Scientist: The target is the peptidase M1 leukotriene A4 hydrolase/aminopeptidase C-terminal domain-containing protein from Chrysemys picta bellii: MTLSNACVALSQRWIKGKESDLCSFGSADLKDLSSHQLIEFLTLLLLEAPLPVSYVNRMQEVYNFNAVNNSEIRFRWLRLCIQAKWEEAIPWALKMATEQGLTYYRASIAF

The starting antibody Fv, with each chain numbered sequentially, is: VH: QVQLVQSGGGLVKPGGSLRLSCAASGFTISDYGMSWIRQAPGKGLEWVSDIIGSDDITEYADFVKGRLTISRDNVKNSMYLHMNSLRVEDTAVYYCARDSAGLSVWGQGTLVTVSA VL: EIVMTQSPGTLSLSPGETATLSCRASQMLKFSIVAWYQQRRGQAPRLLIYGTSNRATDTPDRFRGSGSGTDFILTISRLEPEDFAVYYCQYVDRKSVTFGQGTKLEIK

Here is the predicted structure of the unmutated complex.
């Protein structure tokens, strides 16, 4: 039941990083992470205070979680964005409701 | 071929307990959000509880207050509503439903009657 | 807490007519997403409309959903005998899942 050091380390980089560190992130950060590890990564971020909009914007730019079809990843990603008050996530959450159902949609907004 | 078959209802006295069962066929229950909805005789629909995700994330209506517990068993491909400390106002037909784009699949309903 | 109020409570019409069923939210719905269900006597509910305006797989095209903000409408054109049933709207928000109290569509 040991989580990958990579997903924990990556979550800490986002949690503890300064805005000046955002340029250090890239798609290579997710190389070799499984779907379960991505779920854990997002779960760890959700345990913390909401990220600033600039951080979730950068995360979308480099990780492209909006393109992921896995319901477990998608609802956690949208929750993270909505917690950050990133208004661009609202249409994405409505799209999830029509594709994956009201229960997953509610999970993204129930906080 | 996709269906939900319910069982486990009946007559119980106030303070009593029941377990409602909802067996899924034609799909894997853990792939979807699942809900319990109830309808008191002659009344409208009322949401009771949801369960989602591989780690069983649950939500409950405020009136439940720990008396009703949703669970599911992925090996048996079934969902349950564990009912405790039942009150007369819990008398209703209880439906299980699958959520894929709204509540698109419903069980046939199970009557629970709570009466002294 | 958001309350969904349906009107009218009962609507009496003849086959071939058009029914207009209203569902009003007690607050502005920030996410405009409503579902509609049909319940025939003695049966479980059936999903008709999801996402405010999308017809479910087996929903005839005479059923149309619309609305935004606080006001949502289900329109049923060219009523068939099997359409005389009870209709419920549903809204989901952060705190609850809310159904309207229902509109009974009965034959005149």

Colleague: All structures and binding effects here come from prediction, not laboratory measurement.

Scientist: Is binding preserved, improved or reduced following heavy Ser100 to Gln and light Phe31 to Gly?

Colleague: Improved, in the prediction, so this becomes the parent sequence. Heavy position 100 loses its backbone hydrogen bond with target Gly101, and light Gly31 gives up packing against target Ile90 and Ile109. Heavy Ala101 now meets target Thr98, but the contacts hardly explain the gain.

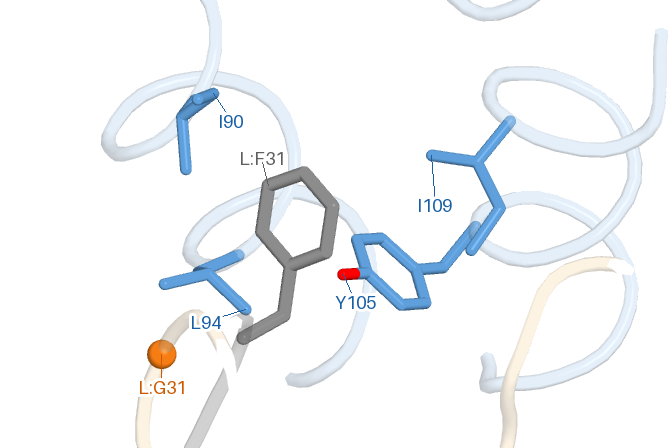
Light Phe31 to Gly near target Ile90 and Ile109, with the old side chain gray, the new orange and target residues blue. Only one of the repeated predictions is pictured each time, with dashes for its possible hydrogen bonds; some don't hold up in repeat predictions, and the text doesn't count them.

Scientist: Would a design with heavy Ile52 to Leu, Ile57 to Arg and Ala101 to Lys outcompete the parent sequence?

Colleague: No, it is predicted to lose. Heavy positions 52 and 57 both leave target Phe75, and the arginine approaches target Arg79, where repulsion may hurt. Heavy Lys101 only grazes target Thr98.

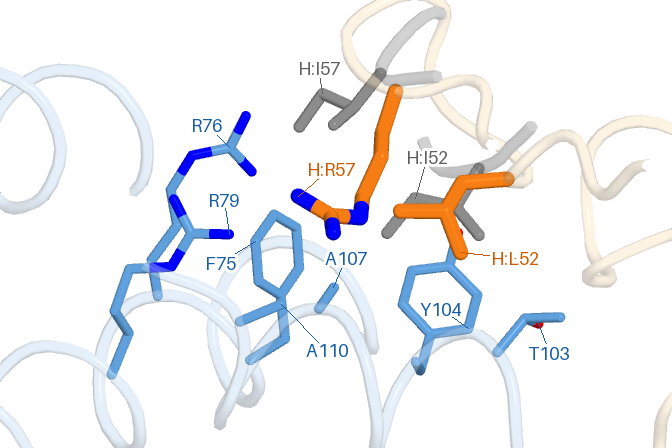
Heavy Ile52 to Leu and Ile57 to Arg near target Phe75 and Arg79.

Scientist: With heavy Ile52 to Leu and Gln100 to Pro, is binding tightened or loosened?

Colleague: Greatly loosened, as modelled. Heavy Ile52 lay against target Phe75, Thr103 and Tyr104, while the glutamine made little contact. The new complex cannot be placed reliably, so the cause is unclear.

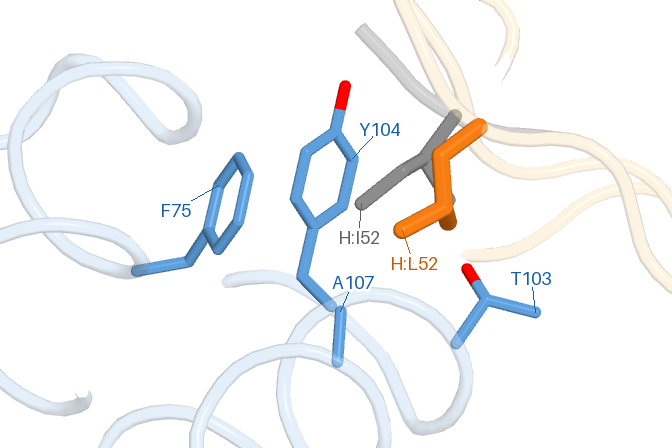
Heavy Ile52 to Leu near target Phe75, Thr103 and Tyr104.

Scientist: How does binding fare following heavy Asp55 to Asn, heavy Asp99 to Pro and light Ile33 to Met?

Colleague: Predicted binding is sharply reduced, with no dependable structure. Heavy Asp99 hydrogen-bonded to target Leu102 and Thr103, which proline's side chain cannot do. Asparagine would also forfeit the salt bridge to target Arg76, and methionine might disturb packing around target Leu94.

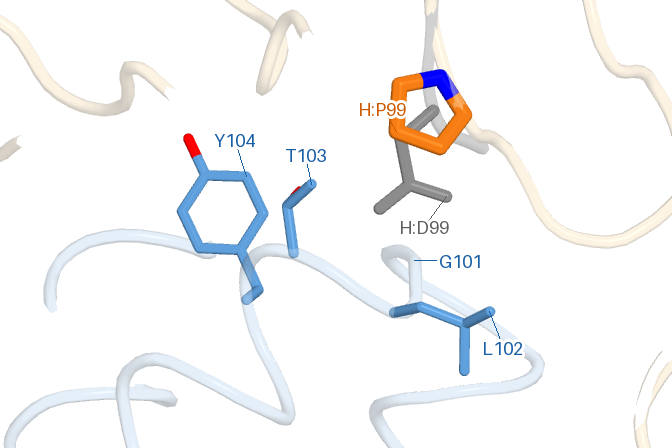
Heavy Asp99 to Pro, laid onto the earlier pose, near target Leu102 and Thr103.

Scientist: Would heavy Ile57 to Leu with light Ile33 to Leu beat the parent sequence?

Colleague: No, it is expected to lose. Heavy Leu57 still contacts target Phe75, and light Leu33 adds target Ala97 to its neighbours. However, heavy Gly53 loses its backbone hydrogen bond to target Tyr104, suggesting that even conservative swaps can shift the fit.

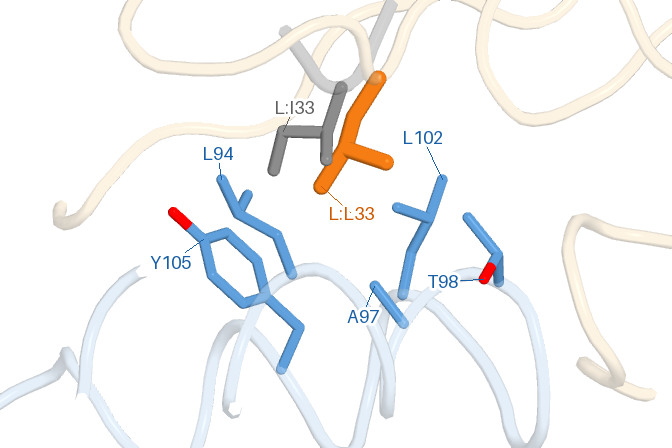
Light Ile33 to Leu near target Leu94, Ala97 and Tyr105.

Scientist: Do heavy Ser54 to Thr, light Gln90 to Gly and light Val92 to Ile tighten or loosen binding?

Colleague: They loosen it greatly in the prediction, leaving the arrangement uncertain. Heavy Ser54 hydrogen-bonded to target Glu72, and light Val92 nestled against target Leu102, Tyr105 and Arg106. Extra bulk may crowd these sites, or glycine may slacken CDR-L3.

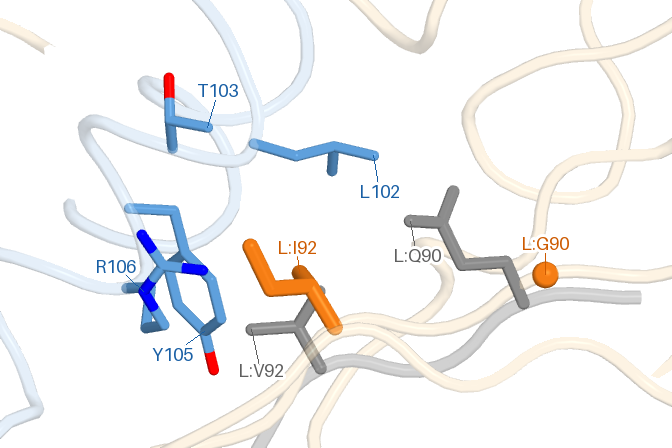
Light Val92 to Ile and Gln90 to Gly near target Leu102 and Tyr105.

Scientist: What happens to binding following heavy Gly53 to His and light Tyr50 to Ile?

Colleague: Computed binding is much reduced. The histidine leans on target Glu72, and glycine's backbone bond to target Tyr104 disappears, perhaps because a side chain displaces CDR-H2. In the light framework, Ile50 contacts target Leu102 instead of Thr98. Heavy Glu59 also cedes its salt bridge with target Arg106 to heavy Asp50.

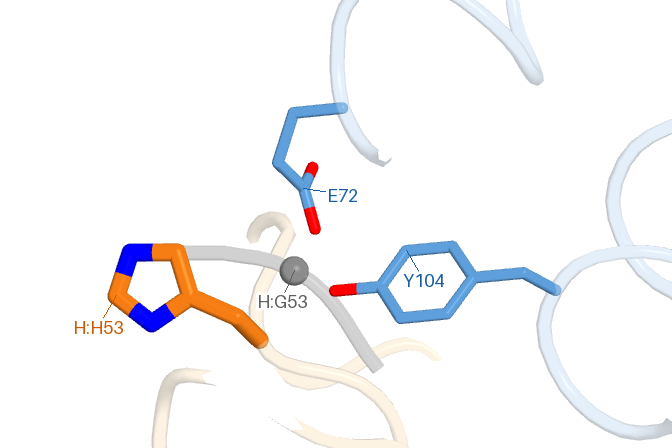
Heavy Gly53 to His near target Glu72 and Tyr104.

Scientist: Would heavy Ala101 to Lys, with light Lys30 to Glu and Lys95 to Glu, outcompete the parent sequence?

Colleague: Yes, it is predicted to, and all three carry forward. Heavy Lys101 keeps contact with target Thr98, reaches target Glu99, whose charge may suit it, and forms a backbone hydrogen bond with target Gln100. Light Glu95 retains the backbone bond to target Arg106, while light position 30 loses its salt bridge to target Glu87. Heavy Lys101 also appeared in an earlier losing design, so context probably matters.

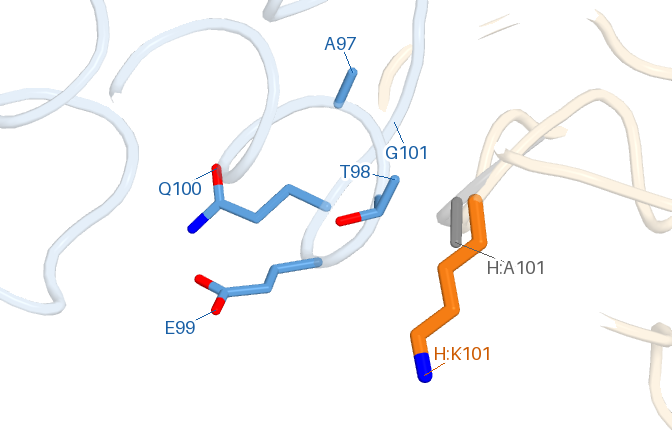
Heavy Ala101 to Lys near target Thr98, Glu99 and Gln100.

Scientist: With heavy Ile52 to Leu and light Gly31 to Phe, is binding tighter or looser?

Colleague: Looser, as modelled. The restored phenylalanine reaches target Ile90, but heavy Leu52 leaves target Phe75, and heavy Lys101 loses its backbone bond to target Gln100. Those losses may outweigh the added packing.

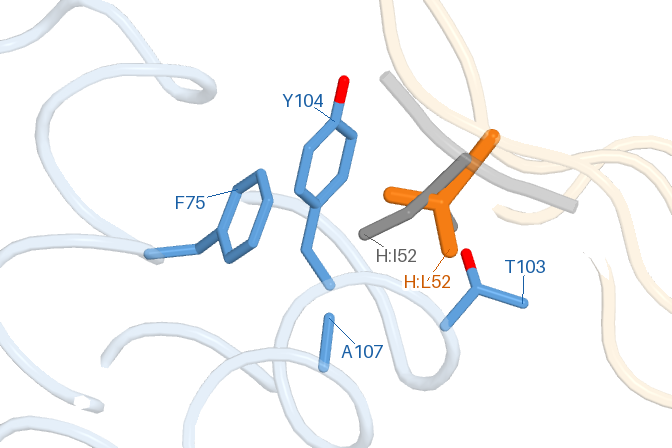
Heavy Ile52 to Leu near target Phe75 and Ala107.

Scientist: Is binding preserved, improved or reduced following heavy Ile57 to Arg and light Gly31 to Phe?

Colleague: Greatly reduced, the prediction says. Light Phe31 covers target Ile90 and Ile109, and heavy Arg57 stays against target Phe75, but its charge probably sits poorly beside target Arg79. The backbone bond from heavy Lys101 to target Gln100 goes again.

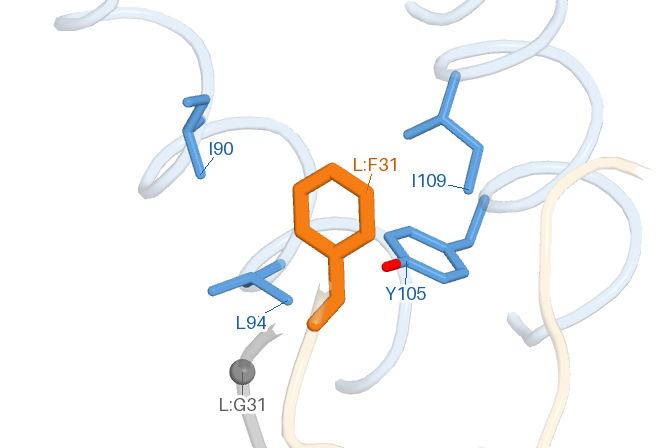
Light Gly31 to Phe near target Ile90 and Ile109, with the old binder laid onto the new pose.

Scientist: Could heavy Ile52 to Leu, heavy Ile57 to Arg and light Asp93 to Ser beat the parent sequence?

Colleague: No, that design is expected to lose badly. Heavy Leu52 drops target Phe75 and Ala107, and heavy Arg57 again faces target Arg79. Light position 93 only brushes the target before and after, so the heavy mutations seem likelier causes.

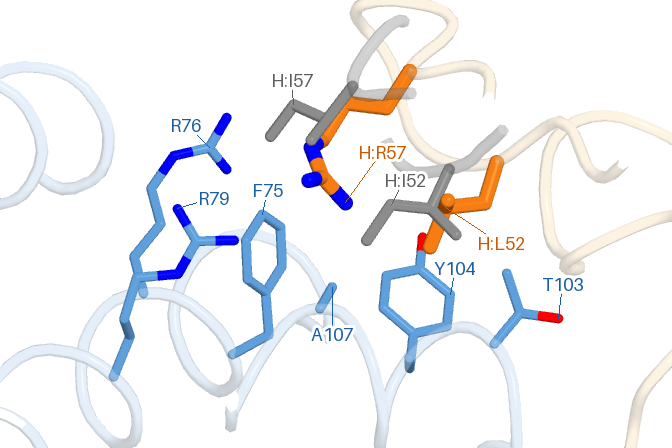
Heavy Ile52 to Leu and Ile57 to Arg near target Phe75, Arg79 and Ala107.

Scientist: Does binding tighten or loosen with heavy Ile52 to Leu, heavy Gln100 to Pro and light Asp93 to Ser?

Colleague: It loosens greatly in the prediction. Of the replaced residues, only the isoleucine made substantial contact, around target Phe75 and Tyr104. No trustworthy structure emerges to explain the loss.

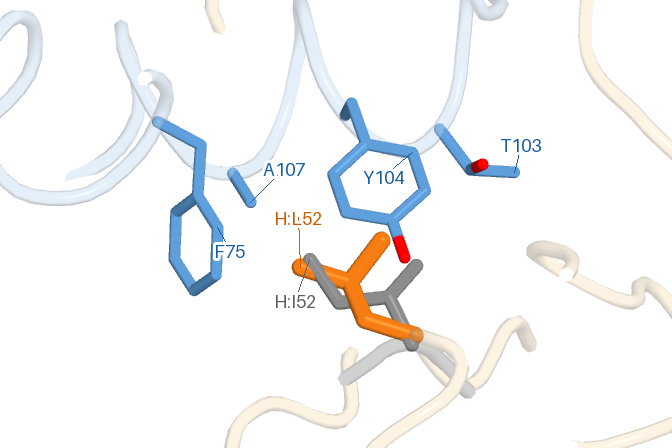
Heavy Ile52 to Leu, laid onto the earlier pose, near target Phe75 and Tyr104.

Scientist: How does binding respond to heavy Gly33 to Ser, Ser54 to Trp and Lys101 to Arg?

Colleague: Predicted binding falls steeply, and the new contacts are uncertain. Tryptophan may be too large where serine's backbone bonded to target Glu72. Alternatively, arginine may upset the fit lysine had against target Thr98 and Glu99, or heavy Ser33 may crowd target Thr103.

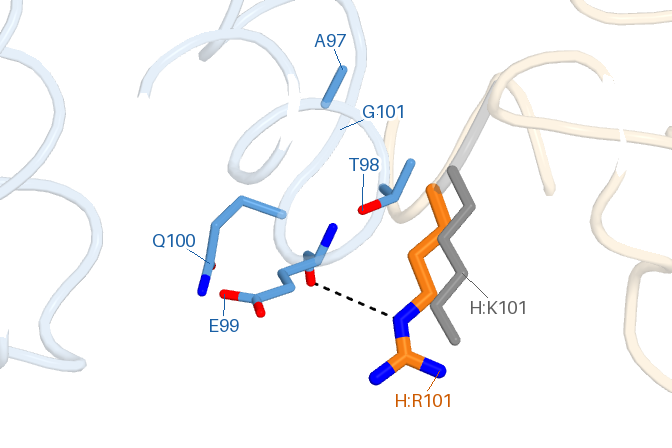
Heavy Lys101 to Arg near target Thr98 and Glu99.

Scientist: Would heavy Ile52 to Leu, Gln100 to Pro and Ser104 to Asp outcompete the parent sequence?

Colleague: Yes, by the prediction, and it becomes the parent sequence. Where glutamine hardly touched, heavy Pro100 makes backbone hydrogen bonds with target Gln100 and Gly101, perhaps by stiffening CDR-H3. Heavy Leu52 keeps only target Thr103 and Tyr104, and heavy Lys101 lets go of target Glu99 and Gln100. The same leucine and proline fared badly twice without heavy Asp104, which has no steady target contact. It might help shape the loop, but no design isolates it.

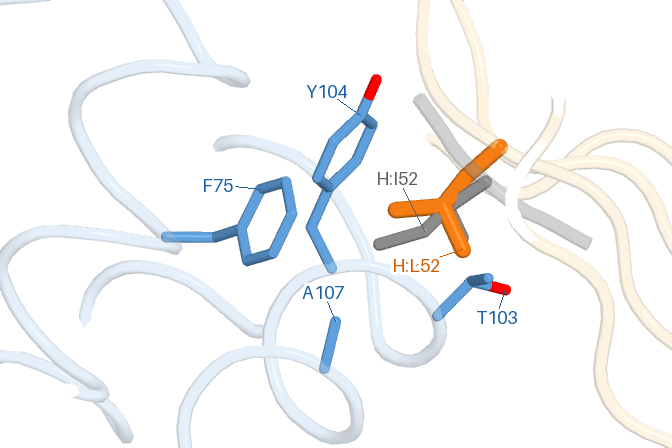
Heavy Ile52 to Leu near target Thr103 and Tyr104.

Scientist: With heavy Pro100 to Leu, light Arg94 to Tyr and light Glu95 to Lys, is binding tightened or loosened?

Colleague: Much loosened, as modelled. Heavy Leu100 lacks proline's backbone bonds. Light Tyr94 still meets target Ile109, but loses arginine's hydrogen bonds to target Arg106 and Ile109 and its contact with target Phe111. Light Lys95 keeps the backbone bond to target Arg106, so the other mutations look more responsible.

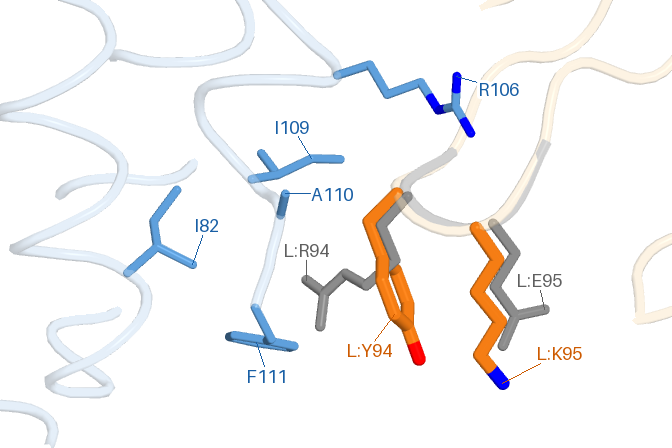
Light Arg94 to Tyr and Glu95 to Lys near target Arg106, Ile109 and Phe111.

Scientist: Is binding preserved, improved or reduced following heavy Ile57 to Arg, light Gly31 to Phe and light Asp93 to Ser?

Colleague: Reduced, in the prediction. Heavy Arg57 trades target Phe75 for Ala107 and again nears target Arg79. Light Ser93 loses aspartate's backbone bond to target Arg106. Packing light Phe31 against target Ile90 and Ile109 apparently cannot compensate.

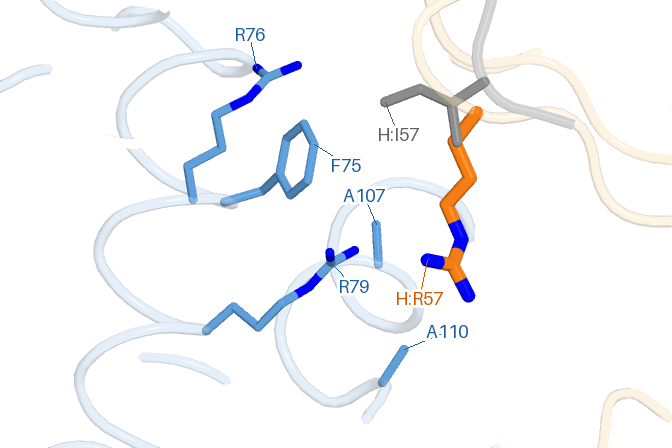
Heavy Ile57 to Arg near target Phe75, Arg79 and Ala107.

Scientist: Which design is best overall?

Colleague: The one carrying heavy Leu52, Pro100, Lys101 and Asp104 with light Glu30, Gly31 and Glu95. It is predicted to bind far better than the start, with moderate confidence in its interface: VH: QVQLVQSGGGLVKPGGSLRLSCAASGFTISDYGMSWIRQAPGKGLEWVSDILGSDDITEYADFVKGRLTISRDNVKNSMYLHMNSLRVEDTAVYYCARDPKGLDVWGQGTLVTVSA VL: EIVMTQSPGTLSLSPGETATLSCRASQMLEGSIVAWYQQRRGQAPRLLIYGTSNRATDTPDRFRGSGSGTDFILTISRLEPEDFAVYYCQYVDRESVTFGQGTKLEIK

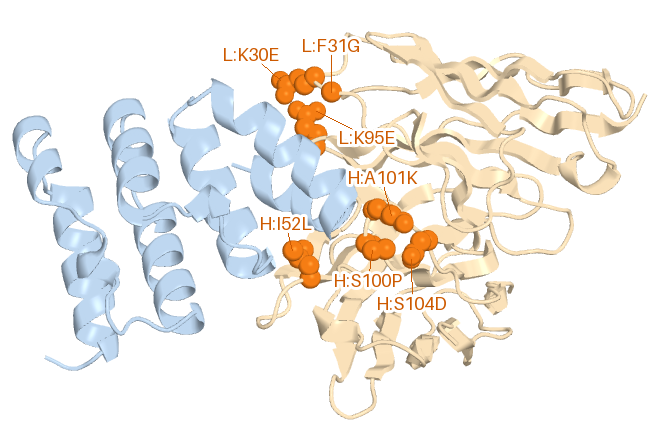
The final complex, with the target pale blue, the binder pale orange and side chains differing from the start as orange spheres.

Scientist: What does this target want from a binder?

Colleague: The predictions favor hydrogen bonding along target Gln100 through Thr103, from heavy Asp99 and the backbone of heavy Pro100, with proline succeeding only alongside heavy Asp104. They favor small heavy residues at 53 and 54, and hydrophobic ones at heavy 52 by target Tyr104, heavy 57 by target Phe75, and light 33 and 92 by target Leu102 and Tyr105. Acidic heavy Asp55 and Glu59 pair with target Arg76 and Arg106, while light Arg94 holds the target's end.

They disfavor arginine at heavy 57, phenylalanine at light 31, proline at heavy 99 and bulk at heavy 53 or 54. Each was tried only alongside other mutations, so these cautions remain inferences.